The target was bacterial 2-amino-4-hydroxy-6-hydroxymethyldihydropteridine diphosphokinase, an enzyme of folate synthesis. The site combined a strand-and-loop stretch with neighbouring helices bearing exposed glutamates.

Target sequence: MYTYYISVGSNMGDKKGYIHSAFQSLQQHEAVSKVISSTLIETEPWGYTEQDTFVNGMWFCESTLEPHQMLGLIQCLEKGAGRKRLIHWGPRTLDLDIILAYDSQGAMLSLNDATLVVPHPHFWDRSFVLEPLYELLPTFTYKDMTINERLAQLSE

Starting nanobody: EVQLLESGGGEVQPGGSLRLSCAASGFTISSNTMHWYRQAPGKQREWVSTIFTGGRTRYASSVKGRFTISRDNAKNTLYLQMSSLRAEDTAVYYCAKLQREATDDDENYYWGQGTLVTVKP

This is the structural model for those sequences.
């Protein structure tokens, strides 16, 4: 039984609708249990107008799927939302990323291969990841720092 | 037991101001991420604002610059200061916190009973 924290984002079309449909599909998957969503917040993408505003959140789940299998599942969920990434850094219908994973003993996984890097290589630098993660996992520390301490650094 | 009690709603003219309060019991406001949501007649509940335990705040684009979320830790009370109110701000306003215990339910939040804000046309 693995535990996953999955970052979710959308800045195109029916943003919350795409997120809610994908969440329901995750929740209904037979290998997935105990799903929790953070609140969905609005964040500003760098350099874009208000119409390019992201909706961001974090999902927690338990699953019998190992990390590459979970990656395959979330990629299928992205395709189900009609994923469109025609412009680098441009609008996205649905974006899902595995941020953290834990094994059945509660140990944090460290994966670094051609298809999957966990913890996500950029998560510690992104307030739109850390803020919803903090709601789900307020006791998390990384590199000898709490999320709240890291968020304070990022806003300097 | 976790309880959230909203107050401060009422009728106001366009451009007016109101301050909503949410009295919390059964937990400490300062140790929890807290939210305001609203639900207009015939519409789904929508996120309005969040205050994180470190004091950082986030706002929906529709209210940014007009609403301010804050808290008074000594009173264990969450606030929403609303200004420059518009007709589209008419809704029942709810405070909320995440229920961290995983359940089979679709709802993972504790909600208050709500307080009605009416902005006259």
């Amino acid at each position: 039984m693995y535990t996953y924290y999955i970052s979710v984002g959308s800045n195109m079309g029916d943003k919350k609708g795409y997120i809610h449909s994908a969440f329901q599909s995750l929740q209904q998957h037979e290998a997935v249990s105990k799903v929790i969503s953070s609140t969905l917040i609005e964040t500003e993408p760098w350099g874009y107008t208000e119409q390019d505003t992201f909706v961001n959140g974090m999902w927690f789940c338990e699953s019998t799927l190992e990390p590459h299998q979970m990656l395959g599942l979330i990629q299928c969920l992205e395709k189900g939302a009609g994923r469109k990434r025609l412009i680098h850094w441009g609008p996205r219908t649905l974006d899902l990323d595995i941020i953290l994973a834990y094994d059945s003993q509660g140990a944090m996984l460290s994966l670094n291969d051609a298809t999957l890097v966990v913890p996500h290589p950029h998560f510690w630098d992104r307030s739109f990841v850390l803020e919803p993660l903090y709601e789900l996992l307020p006791t998390f520390t990384y590199k000898d720092m709490t999320i709240n301490e890291r968020l304070a650094q990022l806003s300097e | 037991e976790v309880q959230l009690l909203e107050s401060g709603g009422g009728e106001v003219q366009p451009g007016g101001s109101l301050r909503l309060s949410c009295a919390a019991s059964g937990f400490t406001i300062s140790s929890n991420t807290m939210h305001w949501y609203r639900q207009a007649p015939g519409k789904q509940r929508e996120w309005v604002s969040t205050i994180f335990t470190g004091g950082r705040t986030r706002y929906a684009s529709s209210v940014k610059g007009r609403f301010t979320i804050s808290r008074d830790n000594a009173k264990n009370t969450l606030y929403l200061q609303m200004s420059s109110l518009r007709a589209e701000d008419t809704a029942v306003y709810y405070c909320a916190k995440l229920q961290r215990e995983a359940t089979d339910d679709d709802e993972n939040y504790y909600w208050g009973q709500g307080t009605l804000v009416t902005v006259k046309p």

All structures and outcomes here were computed, not measured. Numbering is sequential along each chain. Mutated residues are always the binder's, and the residues they touched are the target's.

## Mutant 1

The mutations were lysine in place of Phe52, isoleucine in place of Thr53 and lysine in place of Leu98. The originals touched Glu131, Tyr134 and the Glu135/Leu136 pair, respectively. The predicted result was a large affinity loss. No reliable pose emerged, but adding positive charge near glutamates apparently could not replace the original packing.

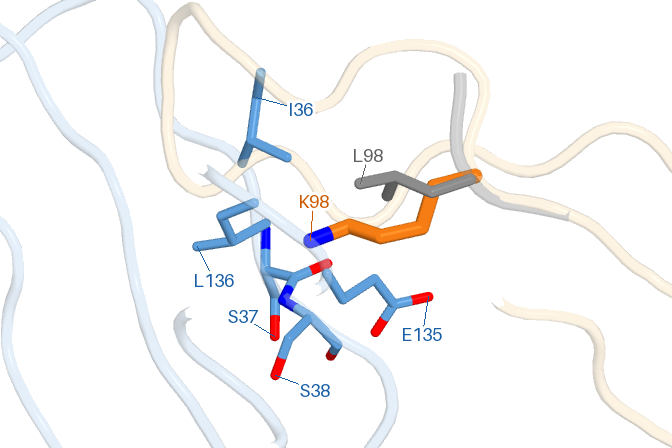
Lysine (orange) in place of Leu98 (gray), overlaid on the earlier pose near target Glu135 and Leu136 (blue). These views use one predicted model apiece and draw its polar contacts as dashes; the text counts only contacts that most of the models share.

## Mutant 2

This put tryptophan in place of Phe52, which rested on Glu131, and glycine in place of Asp104, which grazed Gln27. The pair likely favored complex formation strongly and became the incumbent. Trp52 reached Ile41 and Tyr134 too, and hydrogen-bonded to the Glu131 backbone. Its larger ring and NH donor offered a plausible explanation, though glycine could have contributed.

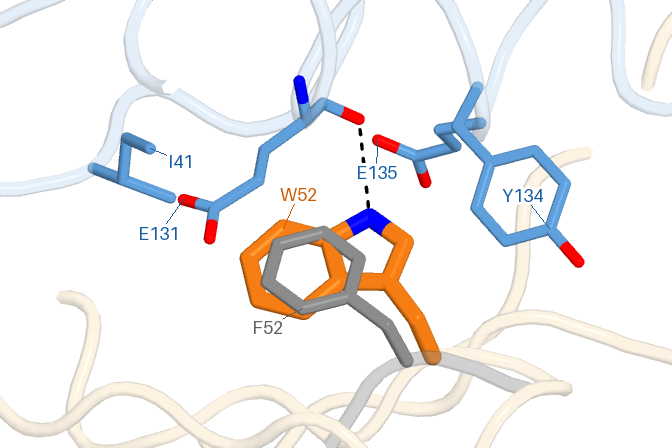
Tryptophan in place of Phe52, with target Ile41, Glu131 and Tyr134.

## Mutant 3

Histidine went in place of Thr33, Arg56 and Tyr109, partners of Glu135, Glu131 and Thr39 respectively, with aspartate in place of the peripheral Gly104. Afterward, the binder was expected to show far lower affinity than the incumbent. Its placement was uncertain, but mostly neutral histidine would poorly replace Arg56's salt bridge.

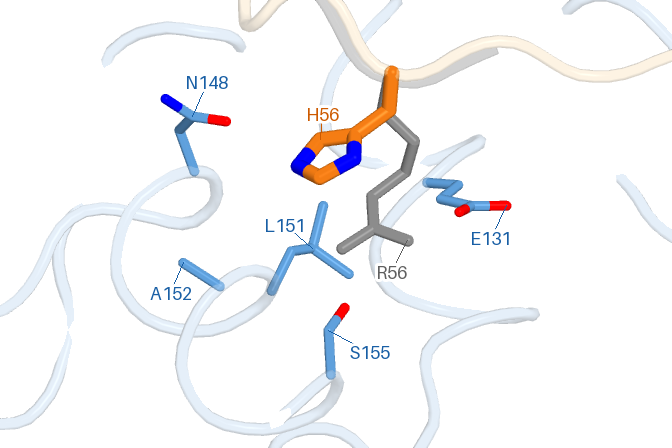
Histidine in place of Arg56, overlaid on the earlier pose near target Glu131 and Leu151.

## Mutant 4

CDR2 took glutamine in place of Thr50, near Thr39, and valine in place of Trp52, against Ile41, Glu131 and Tyr134. CDR3 took tyrosine in place of Asp105 and isoleucine in place of Asn108, which hydrogen-bonded to His20 and Ser37 respectively. Predicted affinity fell sharply. No dependable pose resulted, though valine was probably too small to cover tryptophan's patch.

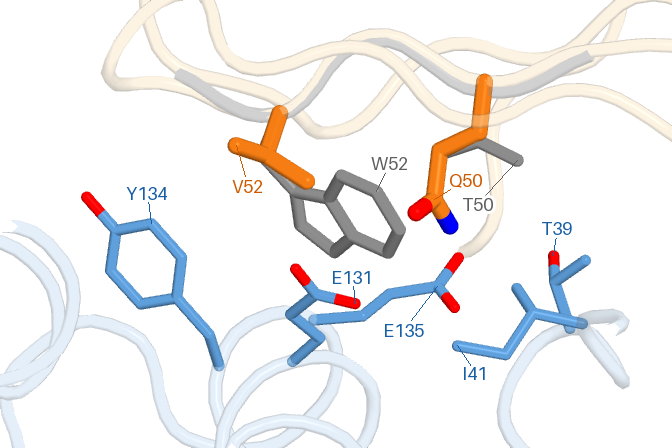
Valine in place of Trp52 and glutamine in place of Thr50, overlaid on the earlier pose near target Ile41.

## Mutant 5

Methionine went in place of Asp105, which touched His20 and Phe23, and arginine in place of Tyr109, which hydrogen-bonded to Thr39. If tested, this mutant should come out far behind the incumbent. Without a trustworthy pose, the cause stayed open.

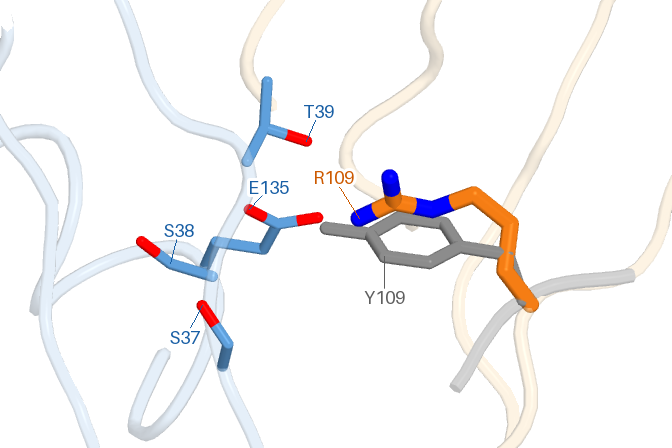
Arginine in place of Tyr109, overlaid on the earlier pose near target Thr39.

## Mutant 6

This had serine in place of His35, which hydrogen-bonded to Thr39 and Glu135, and threonine in place of Leu98, against Glu135 and Leu136. The prediction was a heavy affinity loss. The pose was unresolved, but two shorter side chains may have left the interface underfilled.

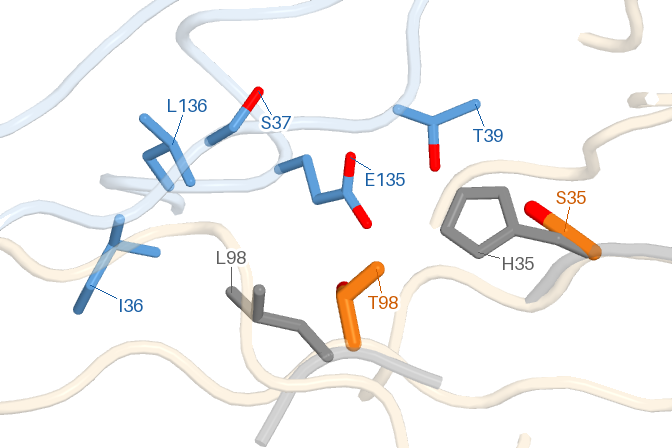
Threonine in place of Leu98 and serine in place of His35, overlaid on the earlier pose near target Glu135.

## Mutant 7

Valine went in place of Thr33 (against Glu135), aspartate in place of Gly104 (brushing Phe23, Gln27 and Val35) and phenylalanine in place of Asp105 (touching His20 and Phe23). Together they likely favored complex formation, and all were kept. Val33 additionally reached Tyr134, while Phe105 lay against His20 and Phe23, suggesting better nonpolar packing.

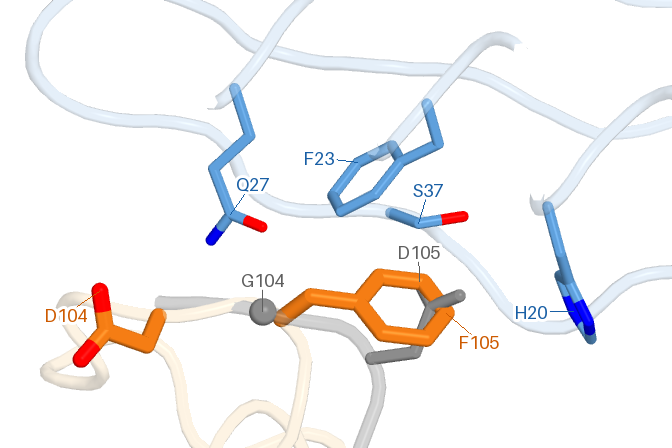
Phenylalanine in place of Asp105 and aspartate in place of Gly104, with target His20, Phe23 and Gln27.

## Mutant 8

This put phenylalanine in place of Trp52, which spanned Ile41, Glu131 and Tyr134, and leucine in place of Thr53, which hydrogen-bonded to Tyr134 and Asn148. The binder was then expected to show much less affinity than the incumbent. Phe52 touched only Glu131, and Leu53 kept its Tyr134 packing without the hydrogen bonds. Both changes probably mattered.

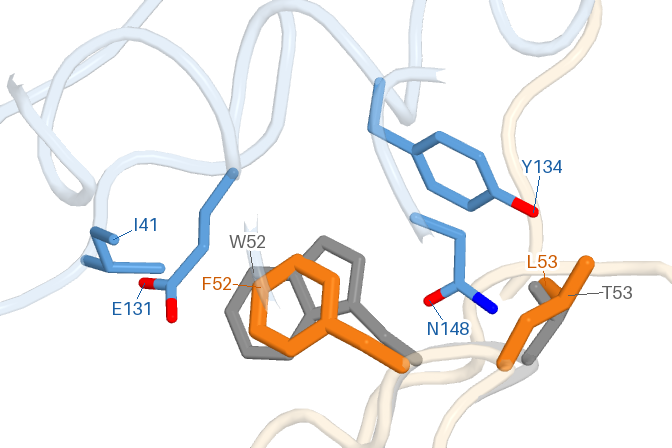
Phenylalanine in place of Trp52 and leucine in place of Thr53, with target Glu131 and Tyr134.

## Mutant 9

Leucine went in place of His35 and glutamine in place of Arg58, polar partners of Glu135 and Glu131 respectively. Alongside came tryptophan in place of Ala102, skimming Lys34 and Ile36, and isoleucine in place of Phe105, against His20 and Phe23. Predicted affinity dropped steeply. No convincing pose remained, possibly because both glutamates lost a partner.

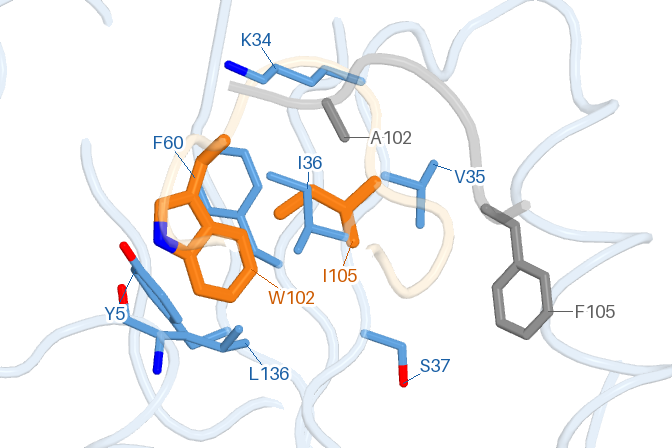
Tryptophan in place of Ala102 and isoleucine in place of Phe105, overlaid on the earlier pose near target Ile36.

## Mutant 10

Three mutations fell at positions with little target contact: valine in place of Thr50, aspartate in place of Gly54 and phenylalanine in place of Tyr59. Tyrosine also went in place of Phe105, against His20 and Phe23. In a test, this mutant would be expected to trail the incumbent badly. Asp54 met Asn148 and Tyr105 reached Ser37, while the binder's Tyr109 lost its bond to Ser37. These shifts hardly explained so large a drop, though adding acid near an acidic site may have hurt.

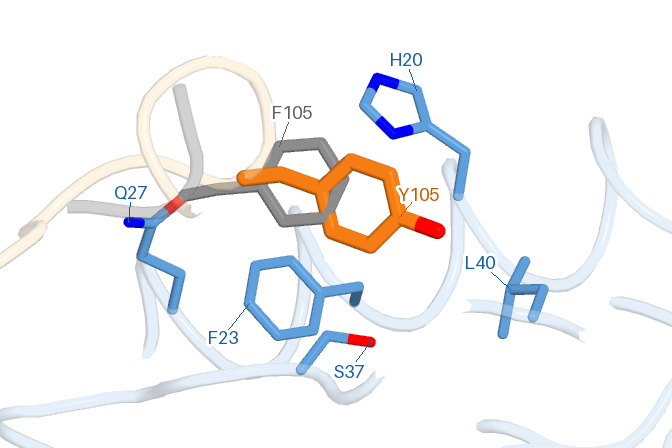
Tyrosine in place of Phe105, with target His20, Phe23 and Ser37.

## Mutant 11

CDR3 received asparagine in place of Gln99 (no steady contact), leucine in place of Asp104 (grazing Gln27), proline in place of Phe105 (against His20 and Phe23) and histidine in place of Tyr109 (bonded to the backbone from Ser37 to Thr39). The prediction was an affinity gain, making this the incumbent. His109 hydrogen-bonded to Thr39, while the other three made little or no contact. The interface lost contacts overall, leaving the gain unexplained, although proline may have stiffened the loop.

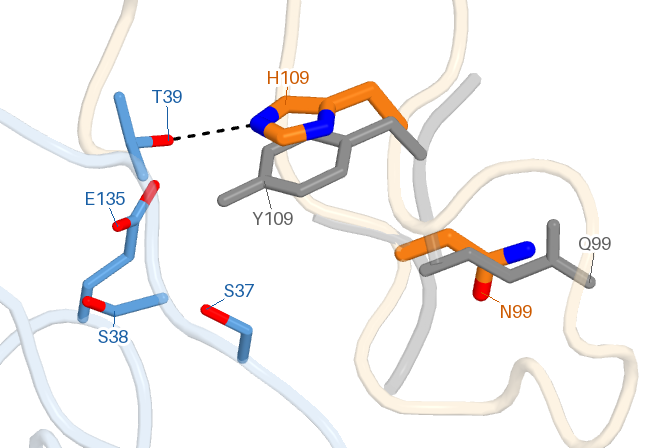
Histidine in place of Tyr109 and asparagine in place of Gln99, with target Ser37 to Thr39.

## Mutant 12

This combined threonine in place of His35 (bonded to Thr39 and Glu135), aspartate in place of Thr53 (bonded to Tyr134 and Asn148), serine in place of Arg58 (paired with Glu131) and arginine in place of Ala102 (brushing Ile36). The set likely disfavored complex formation strongly. It had no settled pose, perhaps because several polar anchors changed at once.

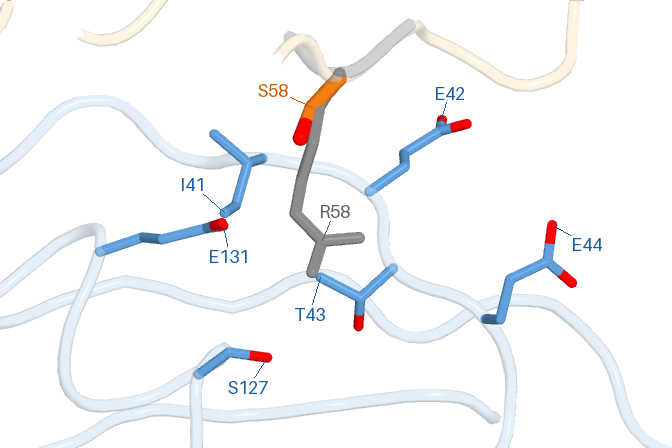
Serine in place of Arg58, overlaid on the earlier pose near target Thr43 and Glu131.

## Mutant 13

Alanine went in place of Thr53 (bonded to Tyr134 and Asn148), tyrosine in place of both Arg56 (paired with Glu131) and Arg100 (bonded to the Glu135 backbone), and glycine in place of His109 (bonded to Thr39). Afterward, expected affinity lay far below the incumbent's. Both tyrosines found backbone hydrogen bonds, but these apparently could not offset losing the salt bridge and the bonds from Thr53 and His109.

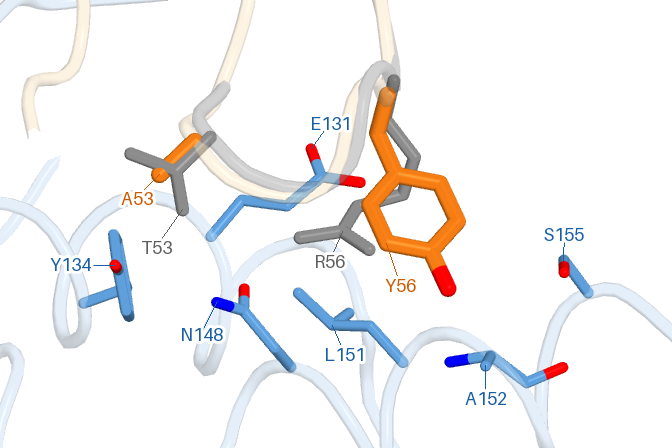
Tyrosine in place of Arg56 and alanine in place of Thr53, with target Glu131, Tyr134 and Ala152.

## Mutant 14

This had serine in place of His35 and tyrosine in place of His109, both partners of Thr39, plus phenylalanine in place of Arg56, paired with Glu131. Predicted affinity went down. Phe56 packed against Glu131 and Leu151 without a salt bridge, and Ser35 merely grazed Thr39. Tyr109's regained backbone bonds may have softened the loss.

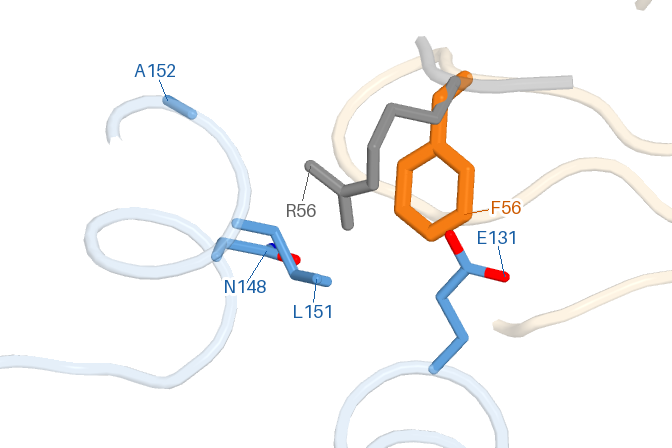
Phenylalanine in place of Arg56, with target Glu131 and Leu151.

## Mutant 15

Three contacts of the target's Glu135 changed, with lysine in place of Val33 and Arg100, and arginine in place of Leu98. Isoleucine also went in place of Arg56, Glu131's partner. If tested, this mutant should finish far behind the incumbent. It could not be placed reliably; long cationic side chains may have crowded one another.

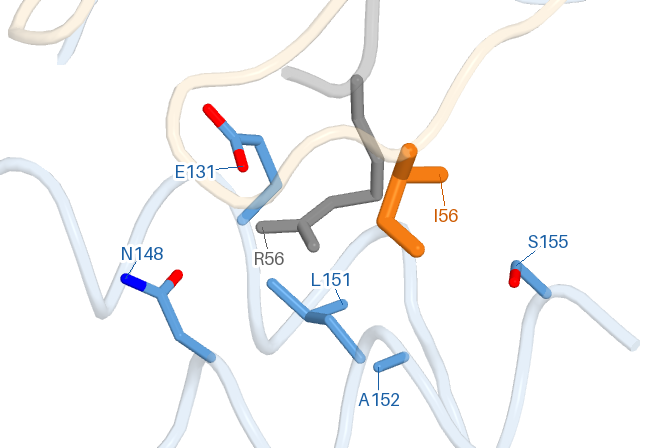
Isoleucine in place of Arg56, overlaid on the earlier pose near target Glu131 and Leu151.

## Mutant 16

Serine went in place of Thr53 (bonded to Tyr134 and Asn148), tryptophan in place of Arg56 (paired with Glu131) and lysine in place of Leu98 (against Ser38 and Glu135). A large affinity loss was predicted. Ser53 and Lys98 preserved the old contacts, whereas Trp56 lay on Asn148 and Leu151, making the missing salt bridge the leading suspect.

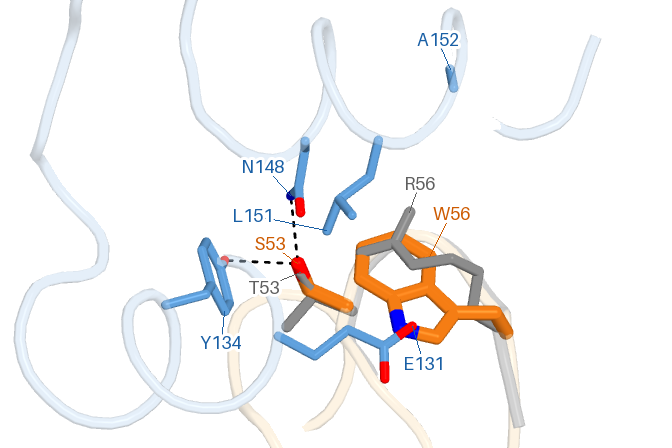
Tryptophan in place of Arg56 and serine in place of Thr53, with target Tyr134, Asn148 and Leu151.

## Mutant 17

This put phenylalanine in place of Arg58, which touched Thr43 and salt-bridged Glu131, and lysine in place of Arg100, which touched Glu135, Leu136 and Pro138. The pair likely disfavored complex formation heavily. No credible pose emerged, but losing the salt bridge or arginine's broad hydrogen-bonding group could have been responsible.

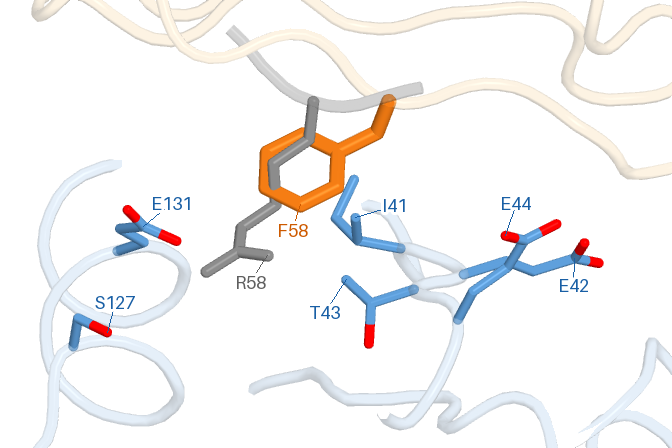
Phenylalanine in place of Arg58, overlaid on the earlier pose near target Thr43 and Glu131.

## What the predictions favored

Mutant 11 was the best overall, with predicted affinity far above the start: EVQLLESGGGEVQPGGSLRLSCAASGFTISSNVMHWYRQAPGKQREWVSTIWTGGRTRYASSVKGRFTISRDNAKNTLYLQMSSLRAEDTAVYYCAKLNREATLPDENHYWGQGTLVTVKP

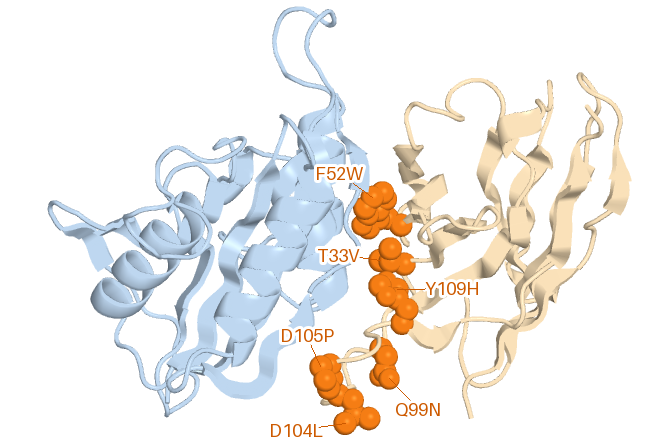
The final complex, with the target pale blue, the binder pale orange and side chains differing from the start as orange spheres.

The predictions favored a binder built around the target's Glu131, Tyr134 and Glu135. In CDR2, that meant tryptophan at 52 for broad packing, a small hydroxyl side chain at 53, and arginines at 56 and 58 to pair with Glu131. Around Glu135, they favored nonpolar Val33 and Leu98 with hydrogen-bonding His35 and Arg100. The binder's His35, Asn108 and His109 held the target's Ser37 to Thr39 stretch, while framework Trp47, Ser61 and Lys64 met Ile41, Glu42 and Glu44.

Binder positions 104 and 105 accepted very different side chains. The combinations to avoid were those that removed either CDR2 arginine, shrank Trp52, replaced His35 or put a polar or charged residue at 98. Because every mutant carried several mutations, these single-position preferences remained inferences.